A helical tyrosine marked the site on the antibiotic biosynthesis monooxygenase of Pseudomonas syringae. It hydrogen-bonded to the CDR-H3 backbone of the starting antibody Fv, whose run of phenylalanines lay across a largely nonpolar surface of helices and strands. All complexes described here were modelled, and all binding outcomes were predicted from them rather than measured.

Target: MSTQAKPIVLIAVLNAKTGKEAALKEALLALVEPTRAEPGNIEYVLFEKRDEAGTFYMRECFENQAALDAHVATAHYQQFAAVGGELFAQAPQLIFLDPVSD

Starting design: VH: QVQLVQSGSELKKPGASVRISCKASGYNITAFPTNWVRQAPGQGLEWMGWIKAGTGKTTYAQAFTGRFVFSLDTSVNTAYLQINSLEAGDTAVYYCARPYGFFFNPFRYWGQGTLVTVSS VL: QSALTQPPSASGSPGQSVTISCTGTSSDVGENQSVSWYQQHPGSAPKLIIYENSMRPSGVPDRFSGSKSGNTASLTVSGLQAEDEADYYCSSYDEDLSYVFGGGTKLTVL

Predicted structure:
Amino acid sequence: MSTQAKPIVLIAVLNAKTGKEAALKEALLALVEPTRAEPGNIEYVLFEKRDEAGTFYMRECFENQAALDAHVATAHYQQFAAVGGELFAQAPQLIFLDPVSD
Amino acid sequence: QVQLVQSGSELKKPGASVRISCKASGYNITAFPTNWVRQAPGQGLEWMGWIKAGTGKTTYAQAFTGRFVFSLDTSVNTAYLQINSLEAGDTAVYYCARPYGFFFNPFRYWGQGTLVTVSS
Amino acid sequence: QSALTQPPSASGSPGQSVTISCTGTSSDVGENQSVSWYQQHPGSAPKLIIYENSMRPSGVPDRFSGSKSGNTASLTVSGLQAEDEADYYCSSYDEDLSYVFGGGTKLTVL
């Protein structure tokens, strides 16, 4: 374990099955406010790709790995996981990032 | 907090069947797929497939279509692997495993393994 | 089904570093694929030590590091300790959540 924890920064790429675009959007929106209420969440912002309904990006930042572990363990995350698989065209892509500007 | 506890070792004869249980605690088994992984003695890890609650959707790796059957009992939060018509080559440790999370698909949580020995 | 190639063995002395490779096709290890690494001691279940190519779950010391370049993922174990003697497996998965493991590498600490 390092002496100074680094924030966990990622973008999740989320694609709805054909015909499930509105349902996925609603399910993802339901995650936003409960996730922002987690003590270790720094940022959680949902985007839909311009001119491409059903393609979403979630920009996420957590204080450290323990905060990400806690996020995955929350009731709201697990509730989404129980039904979310029916909504995605494929497994979400996760893009982990290192900040290079202040 | 998340735990997967498997049933104990089995000694079977060829042609018999075995059912391995994997009881989950710390989460509802309907939330994530349960994966099964085989490890023959002295060999590497081999993914067998997964089952997800709800519709009971299953995916089997090609080598495991036929004699291997995944099932769930959500009332006791337990996944099962049944192996029918056991052969000597089925001797192995069988693990259940669960992904880290819905968006994080590597296997964070593993059962302790169940040794199945098939001998005449 | 795709195969991931690992060296069958690796070794190092206490305090040194060892790197274990995992090579596949672009569909297994390429730019858009996520590689994970598992450590397995004899008689025990595998333990996830690296996910998403380079991320460590809670409780994994930072002397374990992962990287990926081209179609090759690498696990580096620095500051080798006796307890690092184990089998190490890489793994990847496709968009339908079909998984593959490498053949495994037995790490010996001399």
């Amino acid at each position: 374990m390092s002496t100074q924890a680094k924030p966990i920064v990622l973008i999740a790429v989320l694609n709805a099955k054909t015909g499930k675009e509105a349902a996925l959007k609603e399910a993802l929106l339901a995650l936003v406010e409960p996730t922002r209420a987690e003590p270790g969440n720094i940022e959680y912002v949902l985007f839909e790709k311009r001119d491409e309904a059903g393609t979403f990006y979630m920009r996420e930042c957590f204080e450290n790995q323990a905060a990400l572990d806690a996020h995955v363990a929350t009731a709201h995350y697990q509730q989404f996981a129980a039904v979310g698989g029916e909504l995605f065209a494929q497994a979400p892509q996760l893009i982990f990032l290192d900040p290079v500007s202040d | 907090q998340v735990q997967l506890v498997q049933s104990g070792s089995e000694l079977k004869k060829p042609g018999a069947s075995v059912r391995i249980s994997c009881k989950a605690s710390g989460y509802n088994i309907t939330a994530f797929p349960t994966n099964w992984v085989r490890q023959a003695p002295g060999q590497g890890l081999e993914w067998m497939g997964w089952i997800k609650a709800g519709t009971g959707k299953t995916t089997y790796a090609q080598a495991f279509t036929g004699r291997f059957v995944f099932s769930l009992d959500t009332s006791v939060n337990t996944a099962y692997l049944q192996i029918n018509s056991l052969e000597a080559g089925d001797t192995a440790v069988y693990y259940c495993a669960r992904p880290y999370g819905f968006f994080f698909n590597p296997f964070r949580y593993w059962g302790q393994g169940t040794l199945v020995t098939v001998s005449s | 089904q795709s195969a991931l190639t690992q060296p069958p063995s690796a070794s190092g002395s206490p305090g040194q570093s060892v790197t274990i490779s995992c090579t596949g096709t672009s569909s297994d290890v390429g730019e858009n694929q996520s590689v994970s690494w598992y450590q397995q001691h004899p008689g025990s279940a595998p333990k996830l030590i690296i996910y998403e190519n380079s991320m460590r779950p809670s409780g994994v010391p930072d002397r374990f590091s992962g990287s990926k370049s081209g179609n090759t993922a690498s696990l580096t174990v620095s500051g080798l300790q006796a307890e690092d003697e184990a089998d190490y497996y890489c793994s990847s998965y496709d968009e339908d959540l079909s998984y593959v493991f490498g053949g495994g590498t037995k790490l010996t600490v001399l």

Numbering runs sequentially along each chain, not by an antibody scheme. Binder residues carry VH or VL, and residues without a chain label, such as that tyrosine, Tyr77, are the target's. Each variant was made from the incumbent, the best design up to that point.

## Variant 1: VH Gly101Asp

Set against the starting design, VH Gly101Asp was predicted to be the inferior binder and was dropped. The glycine had grazed Val72 and Tyr77, and with aspartate the complex could not be modelled reliably. A carboxylate was probably hard to accommodate beside these largely nonpolar side chains.

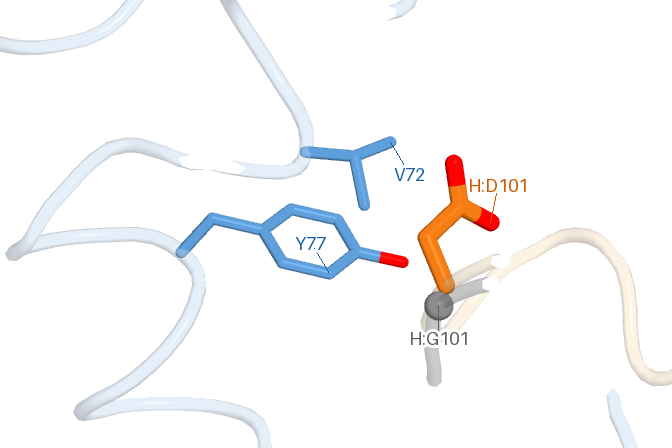
VH Gly101Asp laid onto the earlier pose, with the old residue gray, the new orange, and target Val72 and Tyr77 blue. Here and below, any dashes link polar atoms that lie close in one sampled model; the text goes by what most predictions agree on, which may be fewer bonds.

## Variant 2: VH Tyr27Thr + VL Glu95Tyr

Following VH Tyr27Thr + VL Glu95Tyr, the antibody was expected to bind less tightly, so the starting design stayed. VH Tyr27 had brushed Gln78, while VL Glu95 in CDR-L3 had rested on Gln90 and made a backbone-to-backbone hydrogen bond with Ala91. No dependable pose emerged, and neither replacement could be singled out.

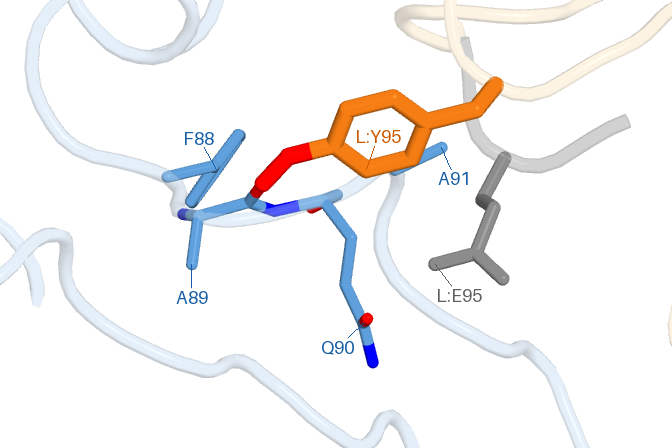
VL Glu95Tyr beside target Phe88, Ala89, Gln90 and Ala91.

## Variant 3: VH Pro106Ala

With VH Pro106Ala, the complex was predicted to form more readily, and this variant became the incumbent. Neither side chain held a steady target contact, and nearby VH Phe104 lost Leu10, Leu68 and Val72, so contacts did not explain the gain. Removing proline's backbone constraint may have let CDR-H3 settle more comfortably.

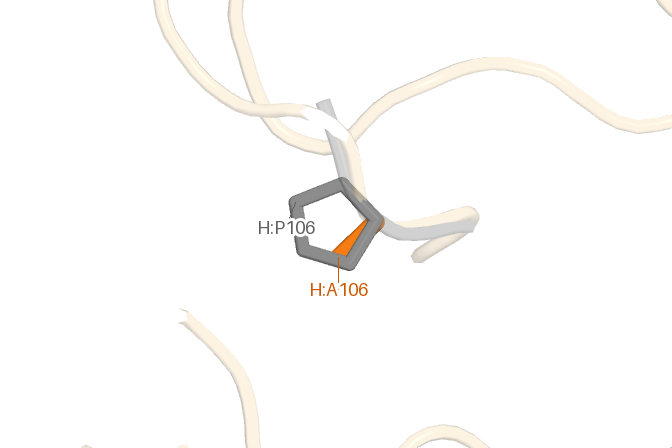
VH Pro106Ala, with no target residue close enough to draw.

## Variant 4: VH Thr30Ala

Versus the incumbent, VH Thr30Ala was computed to be about an equally good binder and was not retained. The CDR-H1 threonine had only skimmed Ala82, and alanine made no lasting contact. That glancing touch apparently contributed little.

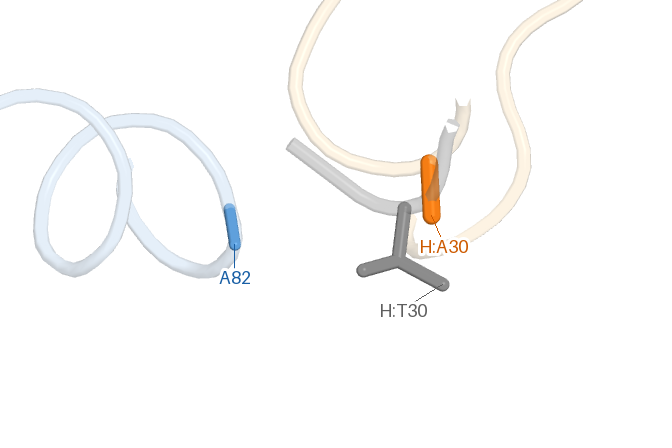
VH Thr30Ala next to target Ala82.

## Variant 5: VH Phe103Leu + VL Ser58Arg

Predicted binding of VH Phe103Leu + VL Ser58Arg was far inferior to the incumbent's, and the pair was discarded. VH Phe103 had nestled among Leu14, Phe80, Phe88, Pro92 and Leu94, its backbone hydrogen-bonded to Tyr77. VL Ser58 had hydrogen-bonded to Asp69 through both backbone and side chain.

The variant could not be placed reliably. Leucine may have underfilled the nonpolar hollow, or arginine, despite its complementary charge, may have been too long for serine's place.

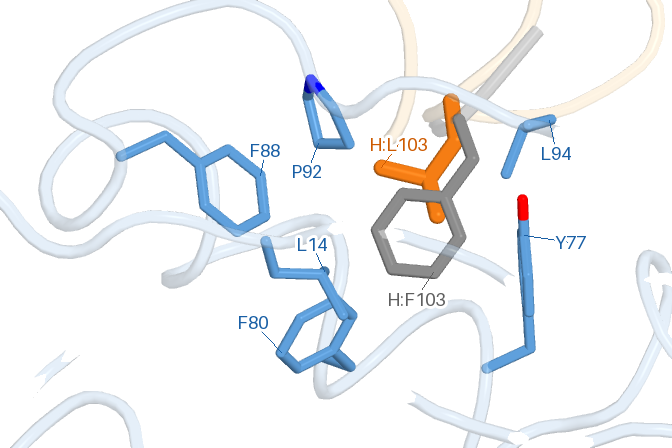
VH Phe103Leu among target Leu14, Tyr77, Phe80, Phe88, Pro92 and Leu94.

## Variant 6: VL Tyr51Val + VL Glu52Asp

After VL Tyr51Val + VL Glu52Asp, the antibody was predicted to bind far less tightly, leaving the incumbent in place. Framework residue VL Tyr51 had leaned on Gln65 and hydrogen-bonded to it, while VL Glu52 had lain against Leu94 and Phe96. The new pose was uncertain, but both replacements shortened side chains and valine lacked the hydroxyl, suggesting a loss of reach.

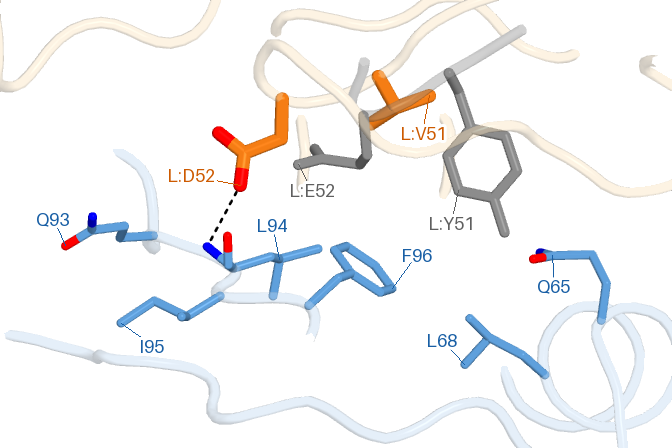
VL Tyr51Val + VL Glu52Asp near target Gln65, Leu68, Leu94 and Phe96.

## Variant 7: VH Phe102Leu + VH Phe104Tyr

With VH Phe102Leu + VH Phe104Tyr, the complex was expected to form more readily, and both were carried forward. VH Leu102 kept the backbone hydrogen bond to Tyr77 and the packing against Tyr77 and Ala81, exchanging Gly84, Gly85 and Phe88 for Phe80. VH Tyr104 covered Leu94 and Phe96 as before, while VH Phe103 lost Leu14 and Phe80.

Leucine may have fitted the helix better while tyrosine preserved an aromatic face against the strands, but their contributions were not separated.

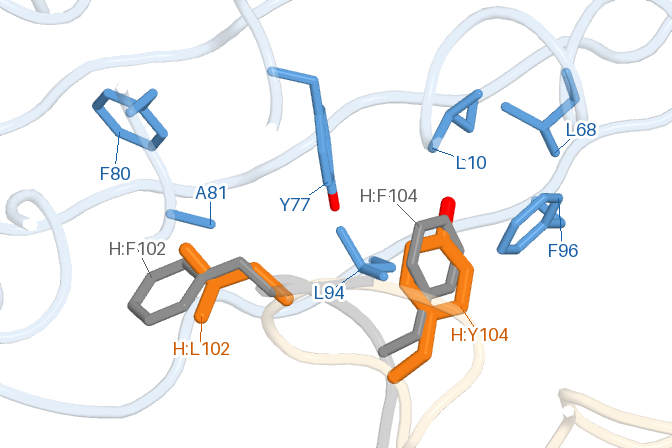
VH Phe102Leu + VH Phe104Tyr with target Tyr77, Phe80, Ala81, Leu94 and Phe96.

## Variant 8: VH Gly101Ala + VH Tyr104Gly

Versus the incumbent, VH Gly101Ala + VH Tyr104Gly was modelled as the weaker binder and set aside. VH Ala101 met Val72, but VH Gly104 gave up Leu94 and Phe96, and VH Tyr100 lost Leu68. An added methyl probably could not repay the removal of a whole ring.

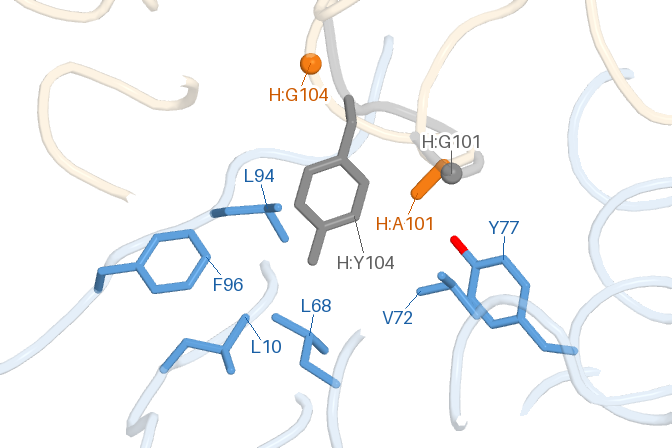
VH Gly101Ala + VH Tyr104Gly with target Leu68, Val72, Tyr77, Leu94 and Phe96.

## Variant 9: VH Tyr100Arg

Compared with the incumbent, VH Tyr100Arg showed far inferior predicted binding and was rejected. This CDR-H3 tyrosine had hydrogen-bonded to Gln65 and to Asp69's side chain and backbone, while lying against Leu68, Asp69 and Val72. Arginine gave no trustworthy pose. A positive charge near Asp69 apparently could not substitute for a rigid ring with a well-placed hydroxyl.

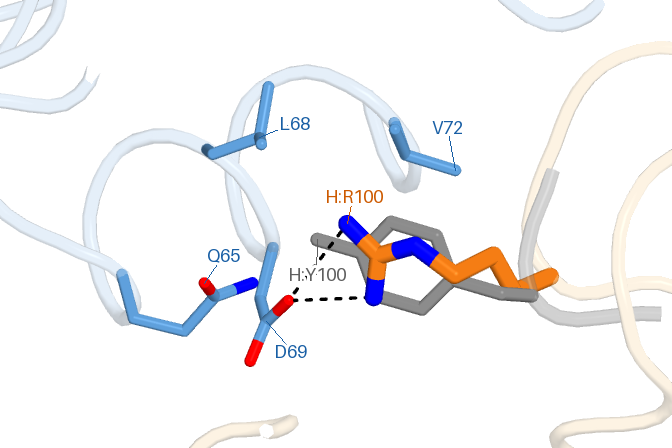
VH Tyr100Arg beside target Gln65, Leu68, Asp69 and Val72.

## Variant 10: VH Tyr27Arg + VH Tyr100Leu + VL Ser58Arg

Following VH Tyr27Arg + VH Tyr100Leu + VL Ser58Arg, binding was expected to be far weaker, and none was kept. VH Tyr27 had merely grazed Gln78, but VH Tyr100 had hydrogen-bonded to Gln65 and Asp69, and VL Ser58 to Asp69 and the Ala66 backbone. The variant's placement was unresolved. Disruption of this polar network was a plausible cause, since leucine's side chain could not hydrogen-bond, though no replacement was isolated.

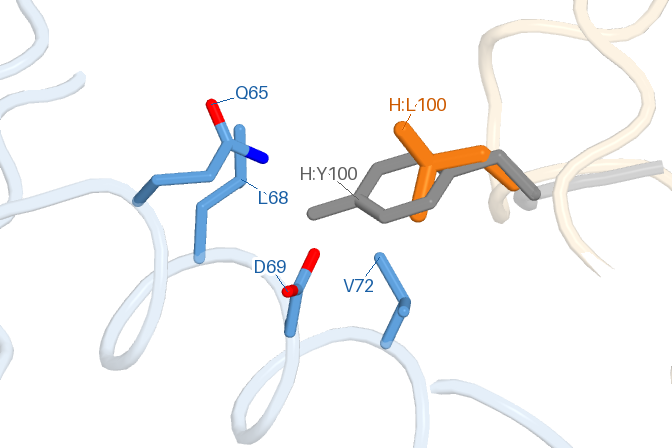
VH Tyr100Leu beside target Gln65, Leu68, Asp69 and Val72.

## Variant 11: VH Tyr104Pro + VL Met55Gln

With VH Tyr104Pro + VL Met55Gln, the complex was predicted to form less readily, and the incumbent stood. VH Pro104 touched Ala91 instead of Leu94 and Phe96, while VL Gln55 kept Phe96 but lost Ile8. VH Tyr100 also lost Leu68 and its bond to Asp69's backbone, and VL Tyr51 no longer rested on Gln65. Both replacements may have thinned the nonpolar cover over the strands.

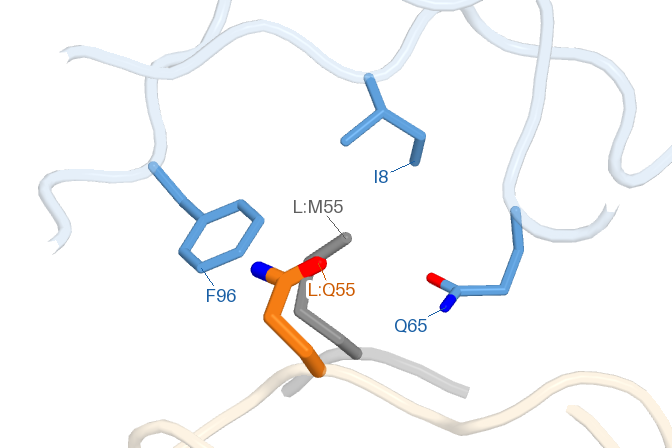
VL Met55Gln near target Ile8, Gln65 and Phe96.

## Variant 12: VH Asn105Ser + VH Arg108Ala

Versus the incumbent, VH Asn105Ser + VH Arg108Ala was computed to be the stronger binder and took its place. Neither CDR-H3 position steadily touched the target before or after. Elsewhere, VH Tyr104 gained Ala91, and VH Lys57 came near Lys17, a potentially repulsive pairing. The benefit may have come indirectly, through loop shape.

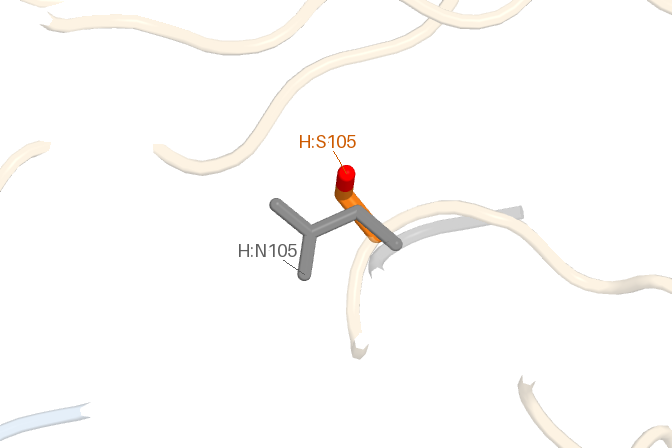
VH Asn105Ser, with no target residue within drawing range.

## Variant 13: VH Thr34Ile + VL Ser98Ile

Set against the incumbent, VH Thr34Ile + VL Ser98Ile had inferior predicted binding and was dropped. Neither position engaged the target in either form. VH Phe103 traded Phe96 for Phe88 and Pro92, VH Tyr104 gained Val72, VH Thr55 left Glu86, and VH Lys57 moved from Lys17. These mixed shifts gave no clear explanation, though the bulkier isoleucines may have displaced neighbouring loops.

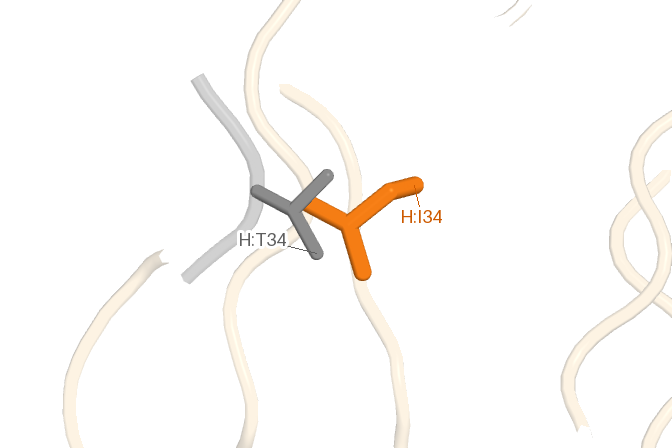
VH Thr34Ile, with no target residue near enough to show.

## Variant 14: VH Gly26Gln + VH Tyr27Arg

After VH Gly26Gln + VH Tyr27Arg, the antibody was expected to bind less tightly, and the pair was discarded. Both positions lost a faint touch on Gln78, while VH Ala31 gained Ala82. Such small changes hardly explained the result. Glycine's flexibility or tyrosine's ring may have supported the shape of CDR-H1.

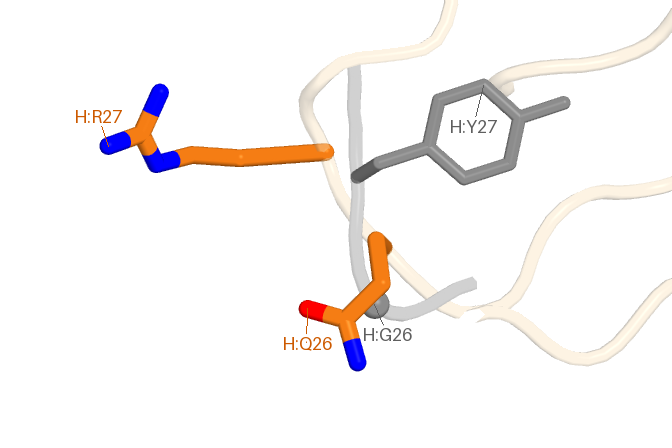
VH Gly26Gln + VH Tyr27Arg, with the old binder laid onto the new pose and no target residue close enough to draw.

## Variant 15: VH Thr30Ala + VL Glu95Leu + VL Asp96Asn

With VH Thr30Ala + VL Glu95Leu + VL Asp96Asn, the complex was predicted to form less readily, so the incumbent remained. VH Ala30 lost the light touch on Ala82, and neither CDR-L3 position held a steady contact before or after. VH Phe103 gained Phe88 and Pro92 and VH Tyr104 gained Leu94, but VH Leu102 lost Phe88 and VH Thr55 lost Glu86. The earlier neutrality of VH Thr30Ala hinted that the VL pair, or the combination, was responsible.

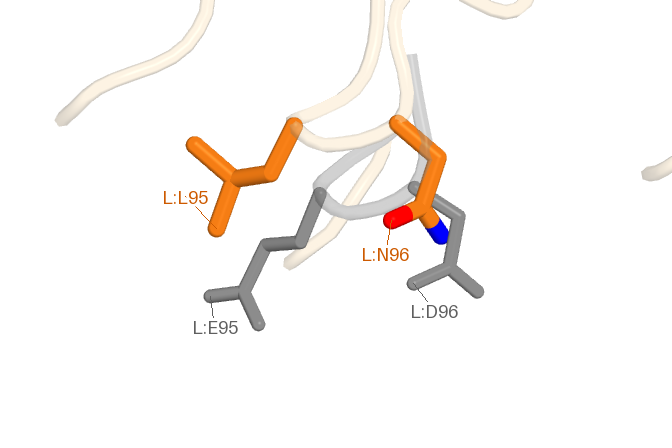
VL Glu95Leu + VL Asp96Asn, with no target residue within drawing range.

## Variant 16: VH Thr55Ala + VH Pro99Val

Versus the incumbent, VH Thr55Ala + VH Pro99Val was modelled as the weaker binder and not retained. VH Ala55 lost threonine's contact with Glu86, while VH position 99 had no steady contact either way. VH Leu102 lost Phe88, VH Phe103 exchanged Phe96 for Phe88 and Pro92, and VH Tyr104 exchanged Ala91 for Leu94. Either the missing CDR-H2 contact or a changed CDR-H3 base could have been responsible.

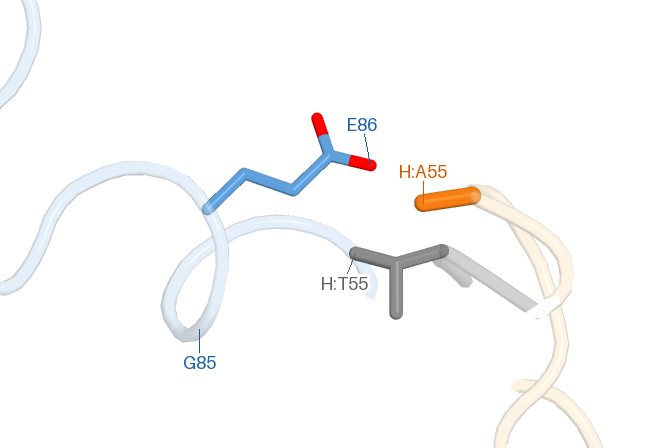
VH Thr55Ala beside target Gly85 and Glu86.

## Variant 17: VL Tyr93Ala + VL Glu95Leu + VL Asp96Asn

Set against the incumbent, VL Tyr93Ala + VL Glu95Leu + VL Asp96Asn had superior predicted binding and was adopted. None of these positions steadily contacted the target before or after, but VH Tyr104 gained Pro92 and VL Leu97 gained Ala91. The latter two replacements had also appeared in variant 15, so removing the bulky VL Tyr93 may have let the loops settle, though that replacement was never tried alone.

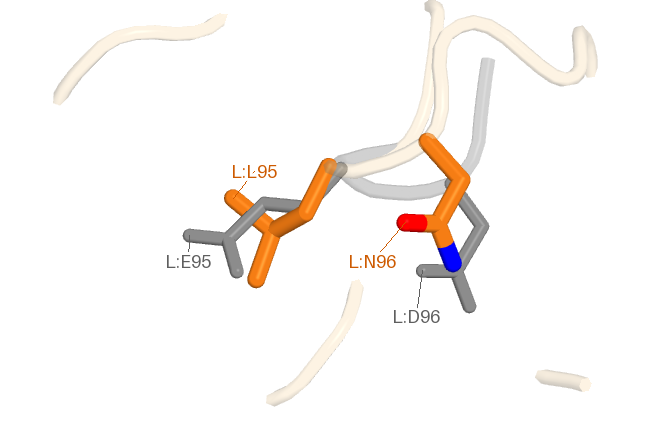
VL Glu95Leu + VL Asp96Asn, with no target residue near enough to show.

## The resulting design

Variant 17 was the best overall, with far better predicted binding than the start. It carried VH Phe102Leu + Phe104Tyr + Asn105Ser + Pro106Ala + Arg108Ala and VL Tyr93Ala + Glu95Leu + Asp96Asn, and its interface was modelled with confidence.

Final design: VH: QVQLVQSGSELKKPGASVRISCKASGYNITAFPTNWVRQAPGQGLEWMGWIKAGTGKTTYAQAFTGRFVFSLDTSVNTAYLQINSLEAGDTAVYYCARPYGLFYSAFAYWGQGTLVTVSS VL: QSALTQPPSASGSPGQSVTISCTGTSSDVGENQSVSWYQQHPGSAPKLIIYENSMRPSGVPDRFSGSKSGNTASLTVSGLQAEDEADYYCSSADLNLSYVFGGGTKLTVL

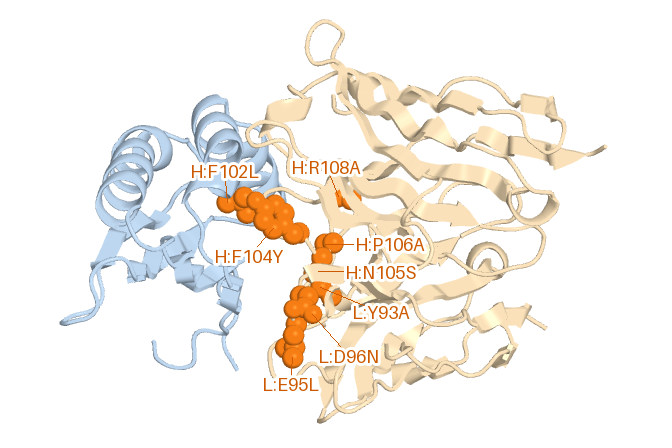
The whole final complex, with the target pale blue, the binder pale orange, and side chains changed from the start as orange spheres.

The predictions favored an interface carried by CDR-H3. They called for tyrosine at VH 100, hydrogen-bonding to Gln65 and Asp69, and leucine at VH 102, lying against Phe80, Ala81 and Phe88 with its backbone bonded to Tyr77. Aromatic rings suited VH 103 and 104, which finished on Leu94 and Phe96 and on Ala91 and Pro92, respectively. Support came from VL Tyr51 at Gln65, the small polar VL Ser58 at Asp69, the long VL Glu52 and Met55 at Phe96, and VH Thr55 at Glu86.

The predictions disfavored arginine at VH 100 and aspartate at VH 101. They also went against combinations that removed a ring from VH 27, 100, 103 or 104, shortened VL 51 and 52, or put arginine at VL 58. Away from direct contact, they favored designs with smaller side chains at VH 105, 106 and 108 and VL 93, although only VH Pro106Ala was shown to help on its own.